A nanobody against 2-dehydro-3-deoxy-6-phosphogalactonate aldolase

A protein surface that mixes charges, amides, exposed backbone and small nonpolar patches is a demanding one to recognize. A binder must cover the nonpolar parts while replacing the water it strips from the polar ones. Here the surface belongs to 2-dehydro-3-deoxy-6-phosphogalactonate aldolase from Gammaproteobacteria, and the binder is a nanobody. All structures and changes in binding described here are computed, and none is measured.

Target sequence: MNKLFSQYLQQNPIIAILRGIQPQNCLAISQILYDLGIRIIEVPLNSPNPFISIQRLADTFQHKAIIGAGTVLTDQQVEQVYQAGGKIIIAPNLDLQVGIAAKQRQMLWLPGVFTPSEAFLALNHGADALKIFPAEAISPQTIKAWRTVLPVTSKLIAVGGINHHNIHLYLTYCDGIGIGNGLFNVGDDTATVLNKTKSILQTIN

Starting nanobody: DVQLVESGGGLVQPGGSLRLSCAASESISGIRELAWYRQGPGEQRELVAVINRFGATRYADSVKGRFTISRDNAKNMVYLLMSNLRPEDTAVYYCNRLFWEPWGQGTQVTVSS

The two are predicted to dock like this:
């Protein structure tokens, strides 16, 4: 699981965040993202009927992409994501009970961190990558400084406020980028998502 | 798939220097992160150095200040310049995309008086 996650990030560093996606739209939107090369997709749990969307995505993209949930705040929610077929748990914060639940189910766990102390605590408890959140409040040069003390194997994912204007700056020191609005807003049709996603991918290529 | 072939290993005395080369079969300009790993006798393979396509580098603590990774996209080459070598640097060195398989043959570096 961790090996596949690492390989997908090397192929395409974008983690798609489908905040607010409706279950009836999730397959069509995600197929566009997949066709353009995105391989890691999360549905925030503050979206409508998120476990239905996760289940549909997991069933369709089994063995082709990593599907899971964002905004996972409790160990009970980890279990619900697991039962829906999700493989990745992404959180805005560092909650060790969420991490324990995710690792017991052999899921990927990406806790949110904002300081070196949180980063080391997360790594010591089995985090597969560190979600630096909100990234817009942390300069790329601050992340460079973290790299001087973090293990060389550490995976850093910048999330929050990343757009075509600044994505290059964060990719210089991060292994991946989580993007929501730059790929998908509630109400977007497939053509809009295609154009937004192409724009982001052209910037990083 | 891009094939990566390591070379430049050998026997060197403590305190010496050695430059490893890694030749790619295809363009590396699109490869996000390239890395050197090493595996000592009876040990697990460990990540030593990483360079991304922006030129940013990072190193394992055991080699910081002594090793320098570089990439030449025009020549499809990755290099590892090793300075102030120590007996504990003795290993088979491997070049690869970061966190990728399969592995090449590697190149043996032996640091011995």
């Amino acid at each position: 699981m961790n090996k596949l996650f690492s390989q997908y990030l090397q192929q395409n560093p974008i983690i798609a965040i489908l905040r607010g996606i409706q279950p009836q739209n999730c397959l069509a939107i995600s197929q566009i993202l997949y066709d353009l090369g995105i391989r890691i997709i999360e549905v925030p749990l503050n979206s409508p009927n998120p476990f239905i969307s996760i289940q549909r995505l997991a069933d369709t993209f089994q063995h082709k992409a990593i599907i899971g949930a964002g905004t996972v705040l409790t160990d009970q929610q980890v279990e619900q994501v697991y039962q829906a077929g999700g493989k990745i748990i992404i959180a805005p914060n560092l909650d060790l009970q969420v991490g324990i639940a995710a690792k017991q189910r052999q899921m990927l766990w990406l806790p949110g961190v904002f300081t070196p102390s949180e980063a080391f605590l997360a790594l010591n408890h089995g985090a597969d990558a560190l979600k630096i959140f909100p990234a817009e409040a942390i300069s790329p040069q601050t992340i460079k400084a973290w790299r001087t003390v973090l293990p060389v194997t550490s995976k850093l994912i910048a999330v929050g406020g990343i757009n075509h204007h600044n994505i290059h700056l964060y990719l210089t020191y991060c292994d991946g980028i989580g993007i929501g609005n730059g790929l998908f807003n509630v109400g977007d049709d497939t053509a809009t998502v295609l154009n937004k996603t192409k724009s982001i991918l052209q910037t990083i290529n | 798939d891009v094939q990566l072939v390591e070379s430049g290993g050998g026997l060197v005395q403590p305190g010496g220097s050695l430059r490893l080369s890694c030749a790619a079969s295809e363009s590396i300009s699109g490869i996000r992160e390239l890395a050197w790993y090493r595996q000592g006798p009876g040990e697990q393979r460990e990540l030593v150095a990483v360079i991304n396509r922006f030129g940013a580098t990072r190193y394992a603590d055991s080699v910081k200040g002594r090793f320098t990774i570089s990439r030449d996209n025009a020549k499809n080459m990755v290099y590892l310049l090793m300075s102030n070598l120590r007996p504990e640097d003795t290993a088979v060195y491997y070049c690869n995309r970061l966190f990728w398989e399969p592995w090449g043959q590697g190149t043996q570096v032996t640091v011995s008086s």

Residues are numbered sequentially along each chain, without an antibody numbering scheme. The nanobody's CDR3 lies along the target's first helix, CDR1 meets Q10 and P13 at that helix's end, and CDR2 stretches from the target's L171 and T172 to R147, V152 and D175. Every edit is to the nanobody, and each variant is compared with the incumbent, the best design so far.

1. The first variant combines F54->K and F99->I. F54, in CDR2, rests against the target's H168, L171 and T172, while F99, in CDR3, lies on S6, T153 and K155. The pair is predicted to be strongly deleterious, and no reliable binding mode emerges. Putting a charged, flexible chain where a ring covers a partly nonpolar patch may be costly, but the two edits cannot be separated.

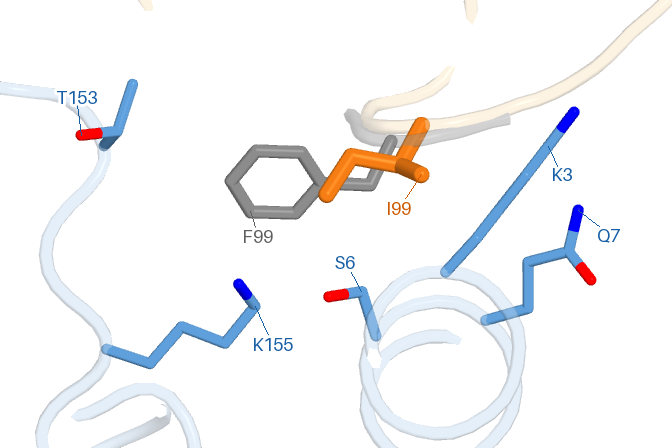
F99->I is shown near target K3, S6, Q7, T153 and K155, with the old side chain gray, the new one orange and the target's residues blue. Only one of the repeated predictions is pictured each time, with dashes for its possible hydrogen bonds; the text follows the consensus of the predictions, so the two can differ.

2. R32->N shortens a CDR1 side chain that leans on the target's Q10 and P13. The edit is predicted to be neutral, and the starting design stays. N32 only brushes Q10, which suggests that the arginine's charge and contacts bring little net benefit.

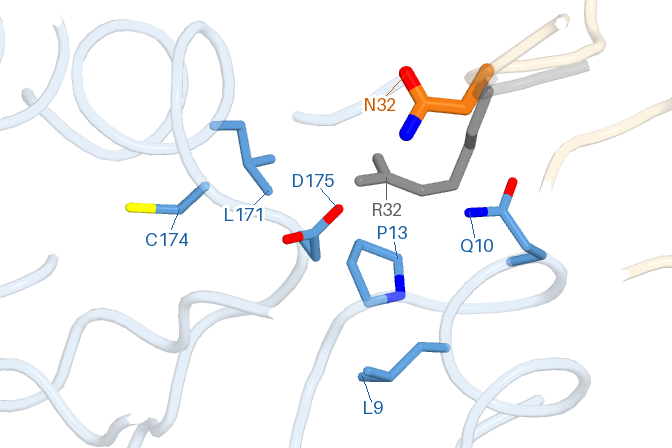
R32->N is shown with target Q10, P13, L171 and D175.

3. F54->L removes the ring from the target's H168, L171 and T172, and L98->F enlarges a CDR3 residue that grazes Q10 and D175. Together they are predicted to be deleterious. L54 keeps L171 and T172 but misses H168, and F98 makes only glancing contacts. The binder's A56 gains T172, while F99 slips off T153. Leucine may cover its patch less well than a flat ring, or the bulk at 98 may displace its neighbor.

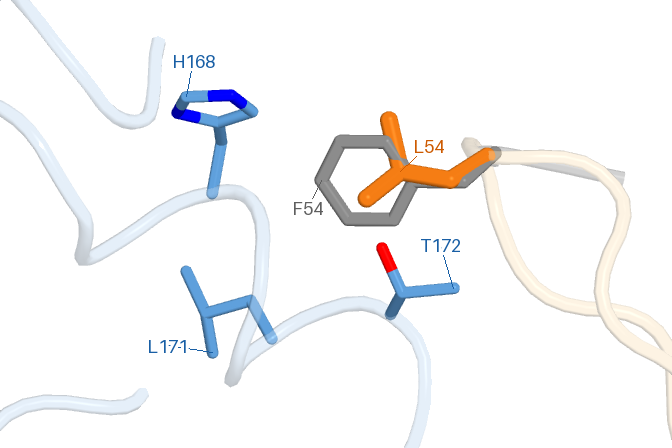
F54->L is shown with target H168, L171 and T172.

4. This variant carries E33->I and R58->T. E33, in CDR1, hydrogen-bonds to the target's Q10 through both backbone and side chain, and sits close to the like-charged D175. R58, in CDR2, forms a salt bridge with D175, hydrogen-bonds to the V152 backbone and lies against V152 and R147, despite the latter's positive charge. The effect is predicted to be strongly deleterious, with no dependable placement of the nanobody. Short, branched side chains probably cannot reproduce this polar network.

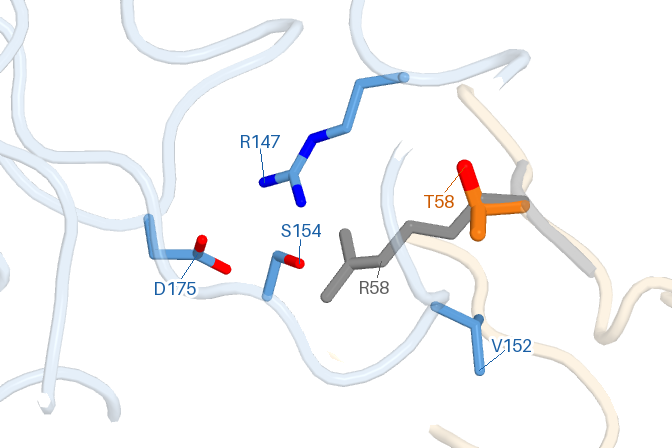
R58->T, overlaid on the incumbent's pose, is shown with target R147, V152, S154 and D175.

5. N52->D is paired with L98->I. N52, in CDR2, hydrogen-bonds to the backbone of the target's T172, and L98 is in light contact with Q10 and D175. This combination is predicted to be severely deleterious, and the complex is left uncertain. Asparagine can donate a hydrogen bond to a backbone carbonyl, whereas aspartate would face it with a negative charge. That is a plausible cause, though I98 may contribute.

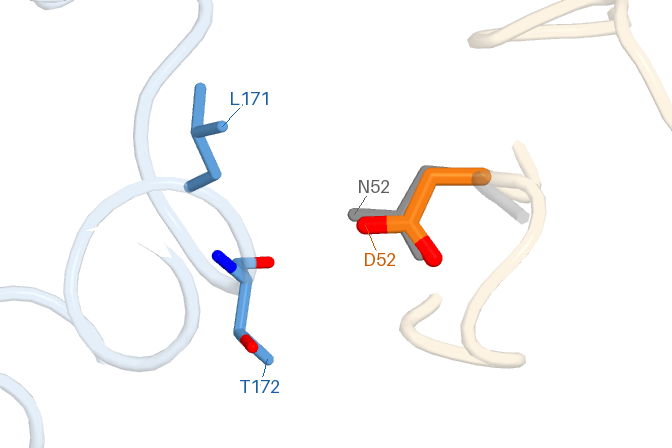
N52->D, overlaid on the incumbent's pose, is shown with target L171 and T172.

6. V50->I adds a single carbon to a CDR2 residue that just reaches the target's V152. The edit is predicted to be deleterious. I50 does sit more firmly against V152, but the binder's F99 loses T153. The extra bulk may shift the nanobody, so that a closer contact in one place is paid for in another.

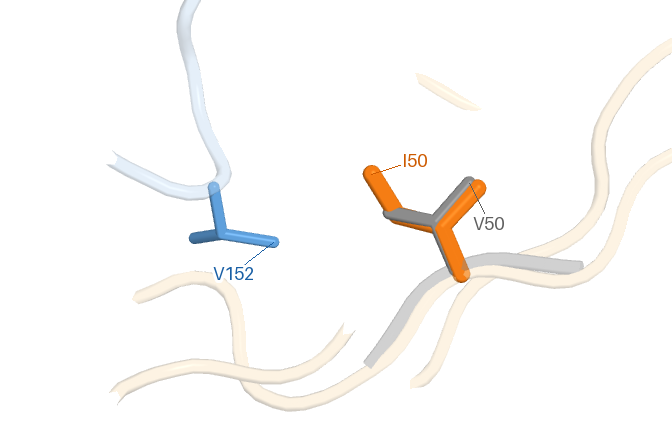
V50->I is shown with target V152.

7. R32->K keeps the positive charge beside the target's Q10 and P13, and N52->D again alters the amide bonded to the T172 backbone. The pair is predicted to be strongly deleterious, yielding no trustworthy pose. Since position 32 accepts asparagine and D52 is shared with variant 5, suspicion falls mainly on the aspartate.

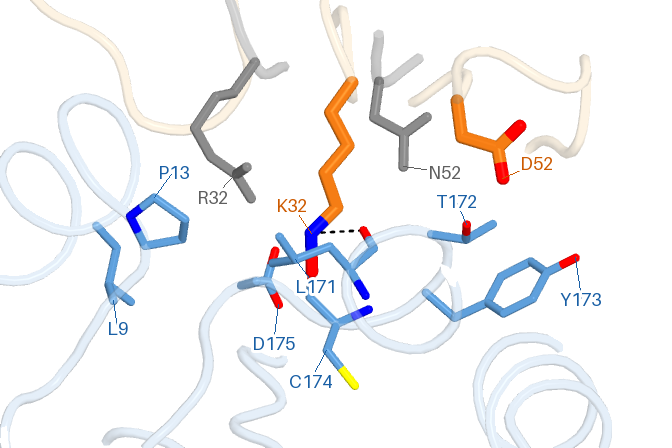
R32->K and N52->D are shown with target P13, L171, T172 and D175.

8. R58->L, made alone, replaces the arginine that links the target's D175, V152 and R147. It is predicted to be strongly deleterious, and the nanobody finds no convincing position. Leucine offers nonpolar surface but neither the salt bridge nor the backbone hydrogen bond. Those interactions evidently outweigh any repulsion from R147, and their loss could also account for variant 4.

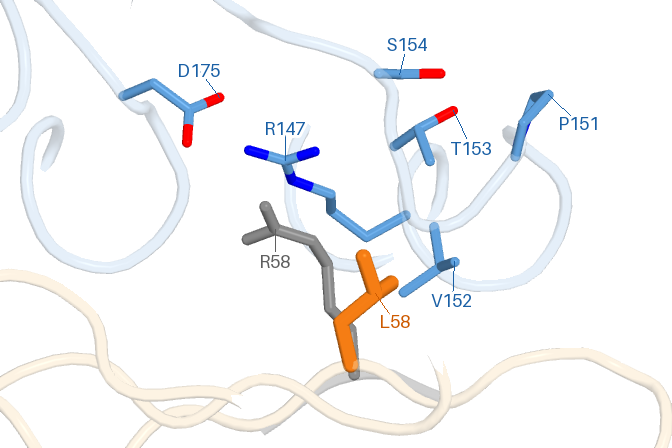
R58->L, overlaid on the incumbent's pose, is shown with target R147, V152, T153 and D175.

9. R32->N returns, at the contact with the target's Q10 and P13, alongside W100->N, which removes a CDR3 ring lying over Q7 and Q11. The result is predicted to be neutral, so neither edit is kept. N32 skims Q10, N100 skims Q7, and the binder's A56 picks up T172. As R32->N alone changes little, the tryptophan also appears dispensable, despite its size.

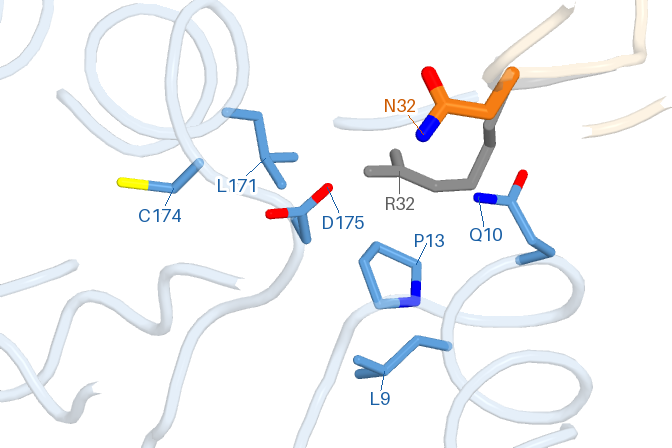
R32->N is shown with target L9, Q10, P13 and D175.

10. N52->G deletes the side chain bonded to the target's T172 backbone, and Y59->I changes a CDR2 residue at the fringe of V152. These edits are predicted to be strongly deleterious. G52 has no lasting contact, I59 stays marginal, and the binder's F54 comes away from L171 and T172. N52 may therefore help hold the neighboring ring in place, although a role for Y59 is not excluded.

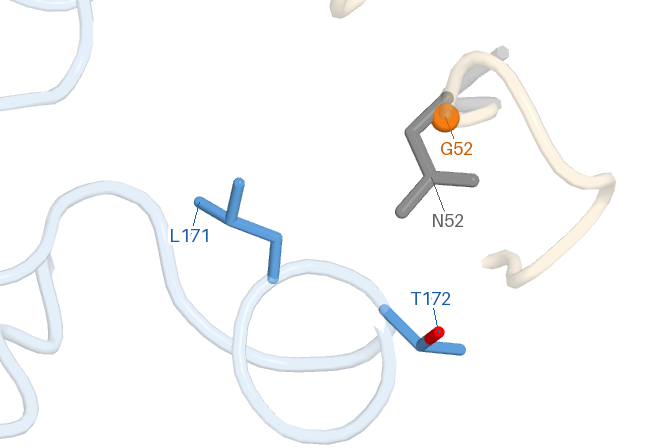
N52->G is shown with target L171 and T172.

11. R97->A and E101->G strip two charges from CDR3. R97 lightly touches the target's Q10, while E101 lies against K3 and forms a salt bridge with it. The change is predicted to be neutral, and the incumbent stands. The bridge disappears, as do the side-chain bond from the binder's E33 to Q10 and the contact of W100 with Q11. In exchange, the R32 backbone bonds to Q10 and R53 bonds to the target's N205 backbone. Either these gains compensate, or the bridge is worth little, as is common for ion pairs exposed to water.

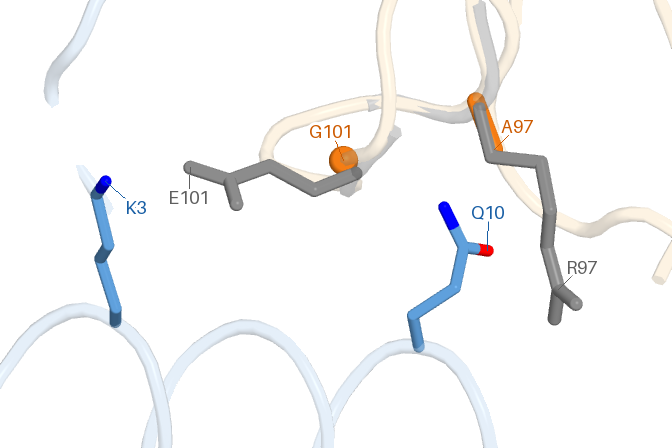
E101->G and R97->A are shown with target K3 and Q10.

12. N52->Y puts a large ring in place of the amide at the target's T172 backbone, and Y59->V shrinks the residue bordering V152. The variant is predicted to be strongly deleterious. Y52 hydrogen-bonds to the target's R147 and D175 and contacts T172 and Y173, A56 gains T172, and V59 remains peripheral. Yet the backbone bond is gone, and F54 again loses L171 and T172. The new contacts apparently cannot repay that disruption, though position 59 has changed here too.

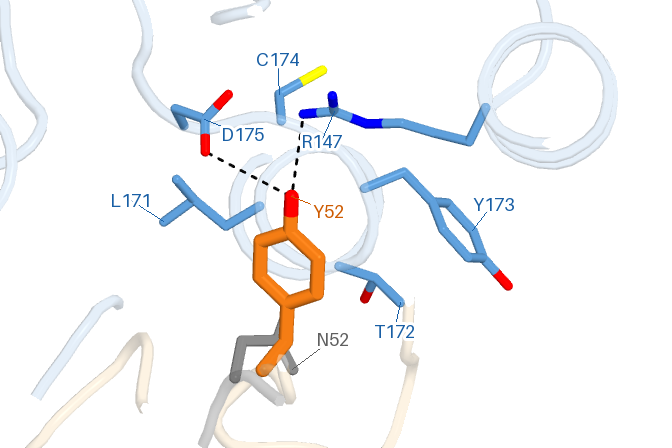
N52->Y is shown with target R147, T172, Y173 and D175.

13. F54->Y adds a hydroxyl to the ring that rests on the target's H168, L171 and T172. This edit is predicted to be beneficial, and the variant becomes the incumbent. Y54 keeps L171 and T172, loses H168 and shows no new hydrogen bond, so its contacts do not explain the gain. Tyrosine may suit a partly exposed patch by keeping the flat ring while offering water a polar tip.

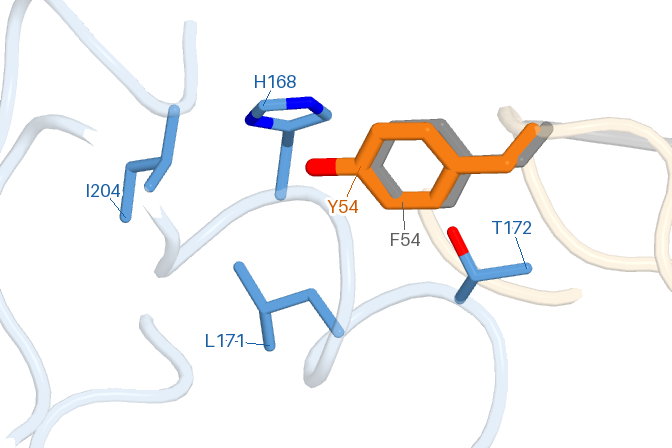
F54->Y is shown with target H168, L171, T172 and I204.

14. R32->Q is combined with F99->Y. In the new incumbent, R32 touches the target's P13 and hydrogen-bonds to N205, and F99 still lies on S6, T153 and K155. The pair is predicted to be deleterious. Q32 gives up both of the arginine's partners for Q10. Y99 keeps S6 and K155 and trades its packing against T153 for a hydrogen bond to that residue's backbone. The new bond may not cover the cost of these losses, but neither edit is isolated.

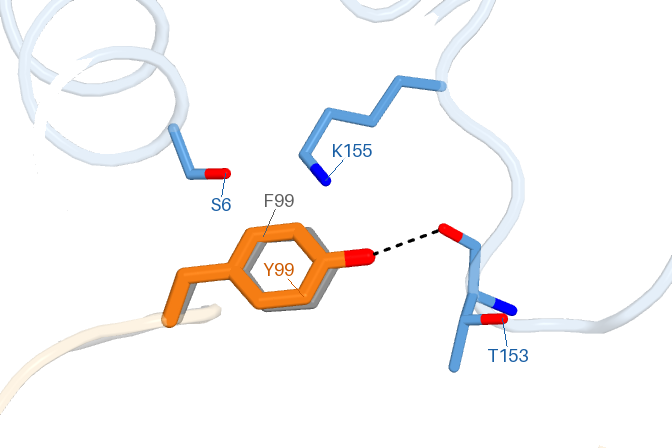
F99->Y is shown with target S6, T153 and K155.

15. R32->L and E33->Y alter adjacent CDR1 residues, the first contacting the target's P13 and N205, the second bonded to Q10 and close to D175. Their joint effect is predicted to be strongly deleterious. L32 retains only P13. Y33 keeps the backbone bond to Q10, lies against Q10 and D175, and bonds to the backbone at L171 and C174. These contacts do not account for the decline, though a bulky ring might screen D175 from water without offsetting its charge.

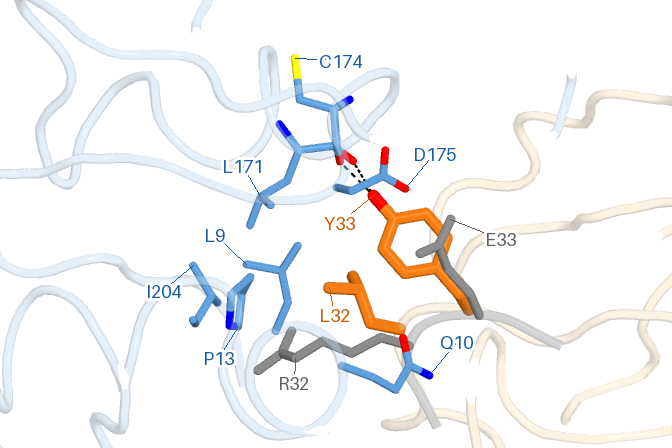
E33->Y and R32->L are shown with target Q10, P13, L171, C174 and D175.

16. R32->Y sets a ring where arginine meets the target's P13 and N205, and L98->V trims the side chain that grazes Q10 and D175. The combination is predicted to be severely deleterious, with no well-defined complex. The cause is unclear. Every variant altering L98 has fared poorly, so it may support the shape of CDR3, but it has never been changed alone.

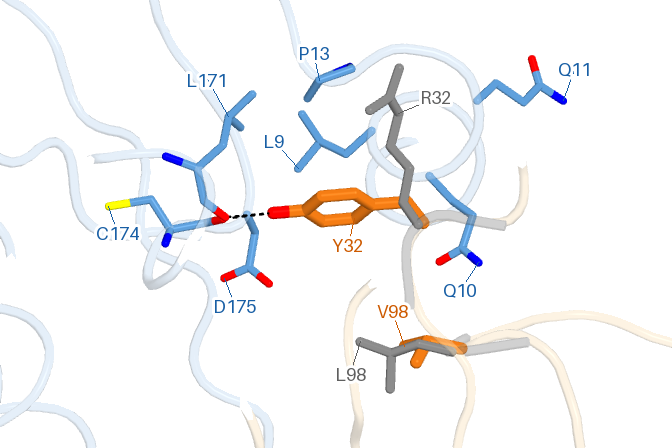
R32->Y and L98->V are shown with target Q10, Q11, P13 and D175.

17. R32->F replaces the arginine at the target's P13 and N205, while E33->Q neutralizes the glutamate that bonds to Q10 beside D175. The pair is predicted to be beneficial, and both edits join Y54 in the incumbent. F32 spreads across P13, L171 and D175. Q33 hydrogen-bonds to Q10 and D175, although its backbone bond lapses, and the binder's L98 settles against Q10. The ring probably covers nonpolar surface, while the amide turns a repulsion into a hydrogen bond with little change of shape. The credit cannot be divided between them.

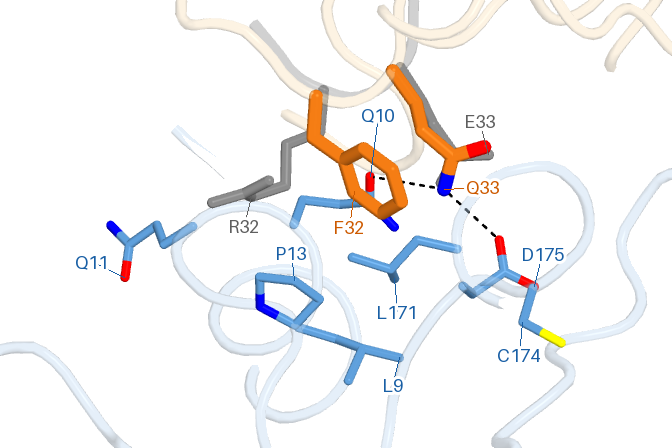
R32->F and E33->Q are shown with target Q10, P13, L171 and D175.

18. R97->K and F99->D both fall in CDR3, where R97 brushes the target's Q10 and Q11, and F99 lies on S6, T153 and K155. This variant is predicted to be beneficial and replaces the incumbent. K97 rests against Q10, and D99 gives up T153 but keeps S6 and forms a salt bridge with K155. The binder's Q33 now holds Q10 through its backbone instead of its side chain, and L98 draws back from Q10. Complementing the charge of K155 is an attractive explanation, though K97 may share in the gain.

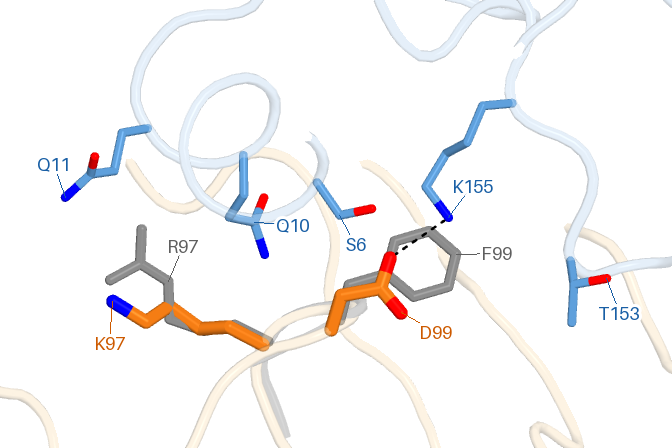
F99->D and R97->K are shown with target S6, Q10, Q11, T153 and K155.

The best design overall is variant 18, which carries R32->F, E33->Q, F54->Y, R97->K and F99->D. It is predicted to bind far better than the starting nanobody, and its interface is modelled with confidence.

Final nanobody: DVQLVESGGGLVQPGGSLRLSCAASESISGIFQLAWYRQGPGEQRELVAVINRYGATRYADSVKGRFTISRDNAKNMVYLLMSNLRPEDTAVYYCNKLDWEPWGQGTQVTVSS

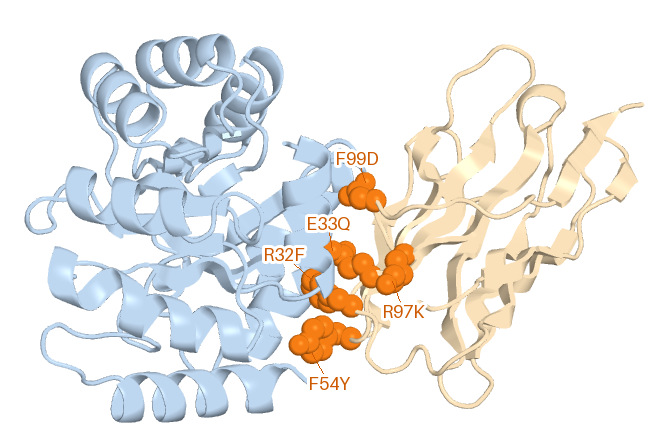
The whole final complex is shown with the target pale blue, the binder pale orange and the side chains that differ from the start as orange spheres.

The predictions favor a binder anchored by CDR2. Position 58 calls for arginine, which pairs with the target's D175 and bonds to the V152 backbone. Position 52 appears to need a small amide directed at the T172 backbone, and position 54 an aromatic ring, preferably tyrosine, over H168, L171 and T172. Further contacts, never varied, run from the binder's L47 to V152 and T153, from R53 to the I204 backbone and from K64 to the T148 backbone.

Around this core, the favored CDR1 pairing is phenylalanine at 32, covering the target's P13 and L171, with glutamine at 33 between Q10 and D175. In CDR3 it is lysine at 97 against Q10, with aspartate at 99 facing K155. The binder's W100 and E101 appear more forgiving. The predictions argue against replacing R58 or enlarging V50 and, on the weaker evidence of paired edits, against replacing N52 or L98, removing the ring at 54 or crowding position 33. Added contacts are no assurance of a predicted gain on this surface, particularly when they come at the expense of those in CDR2.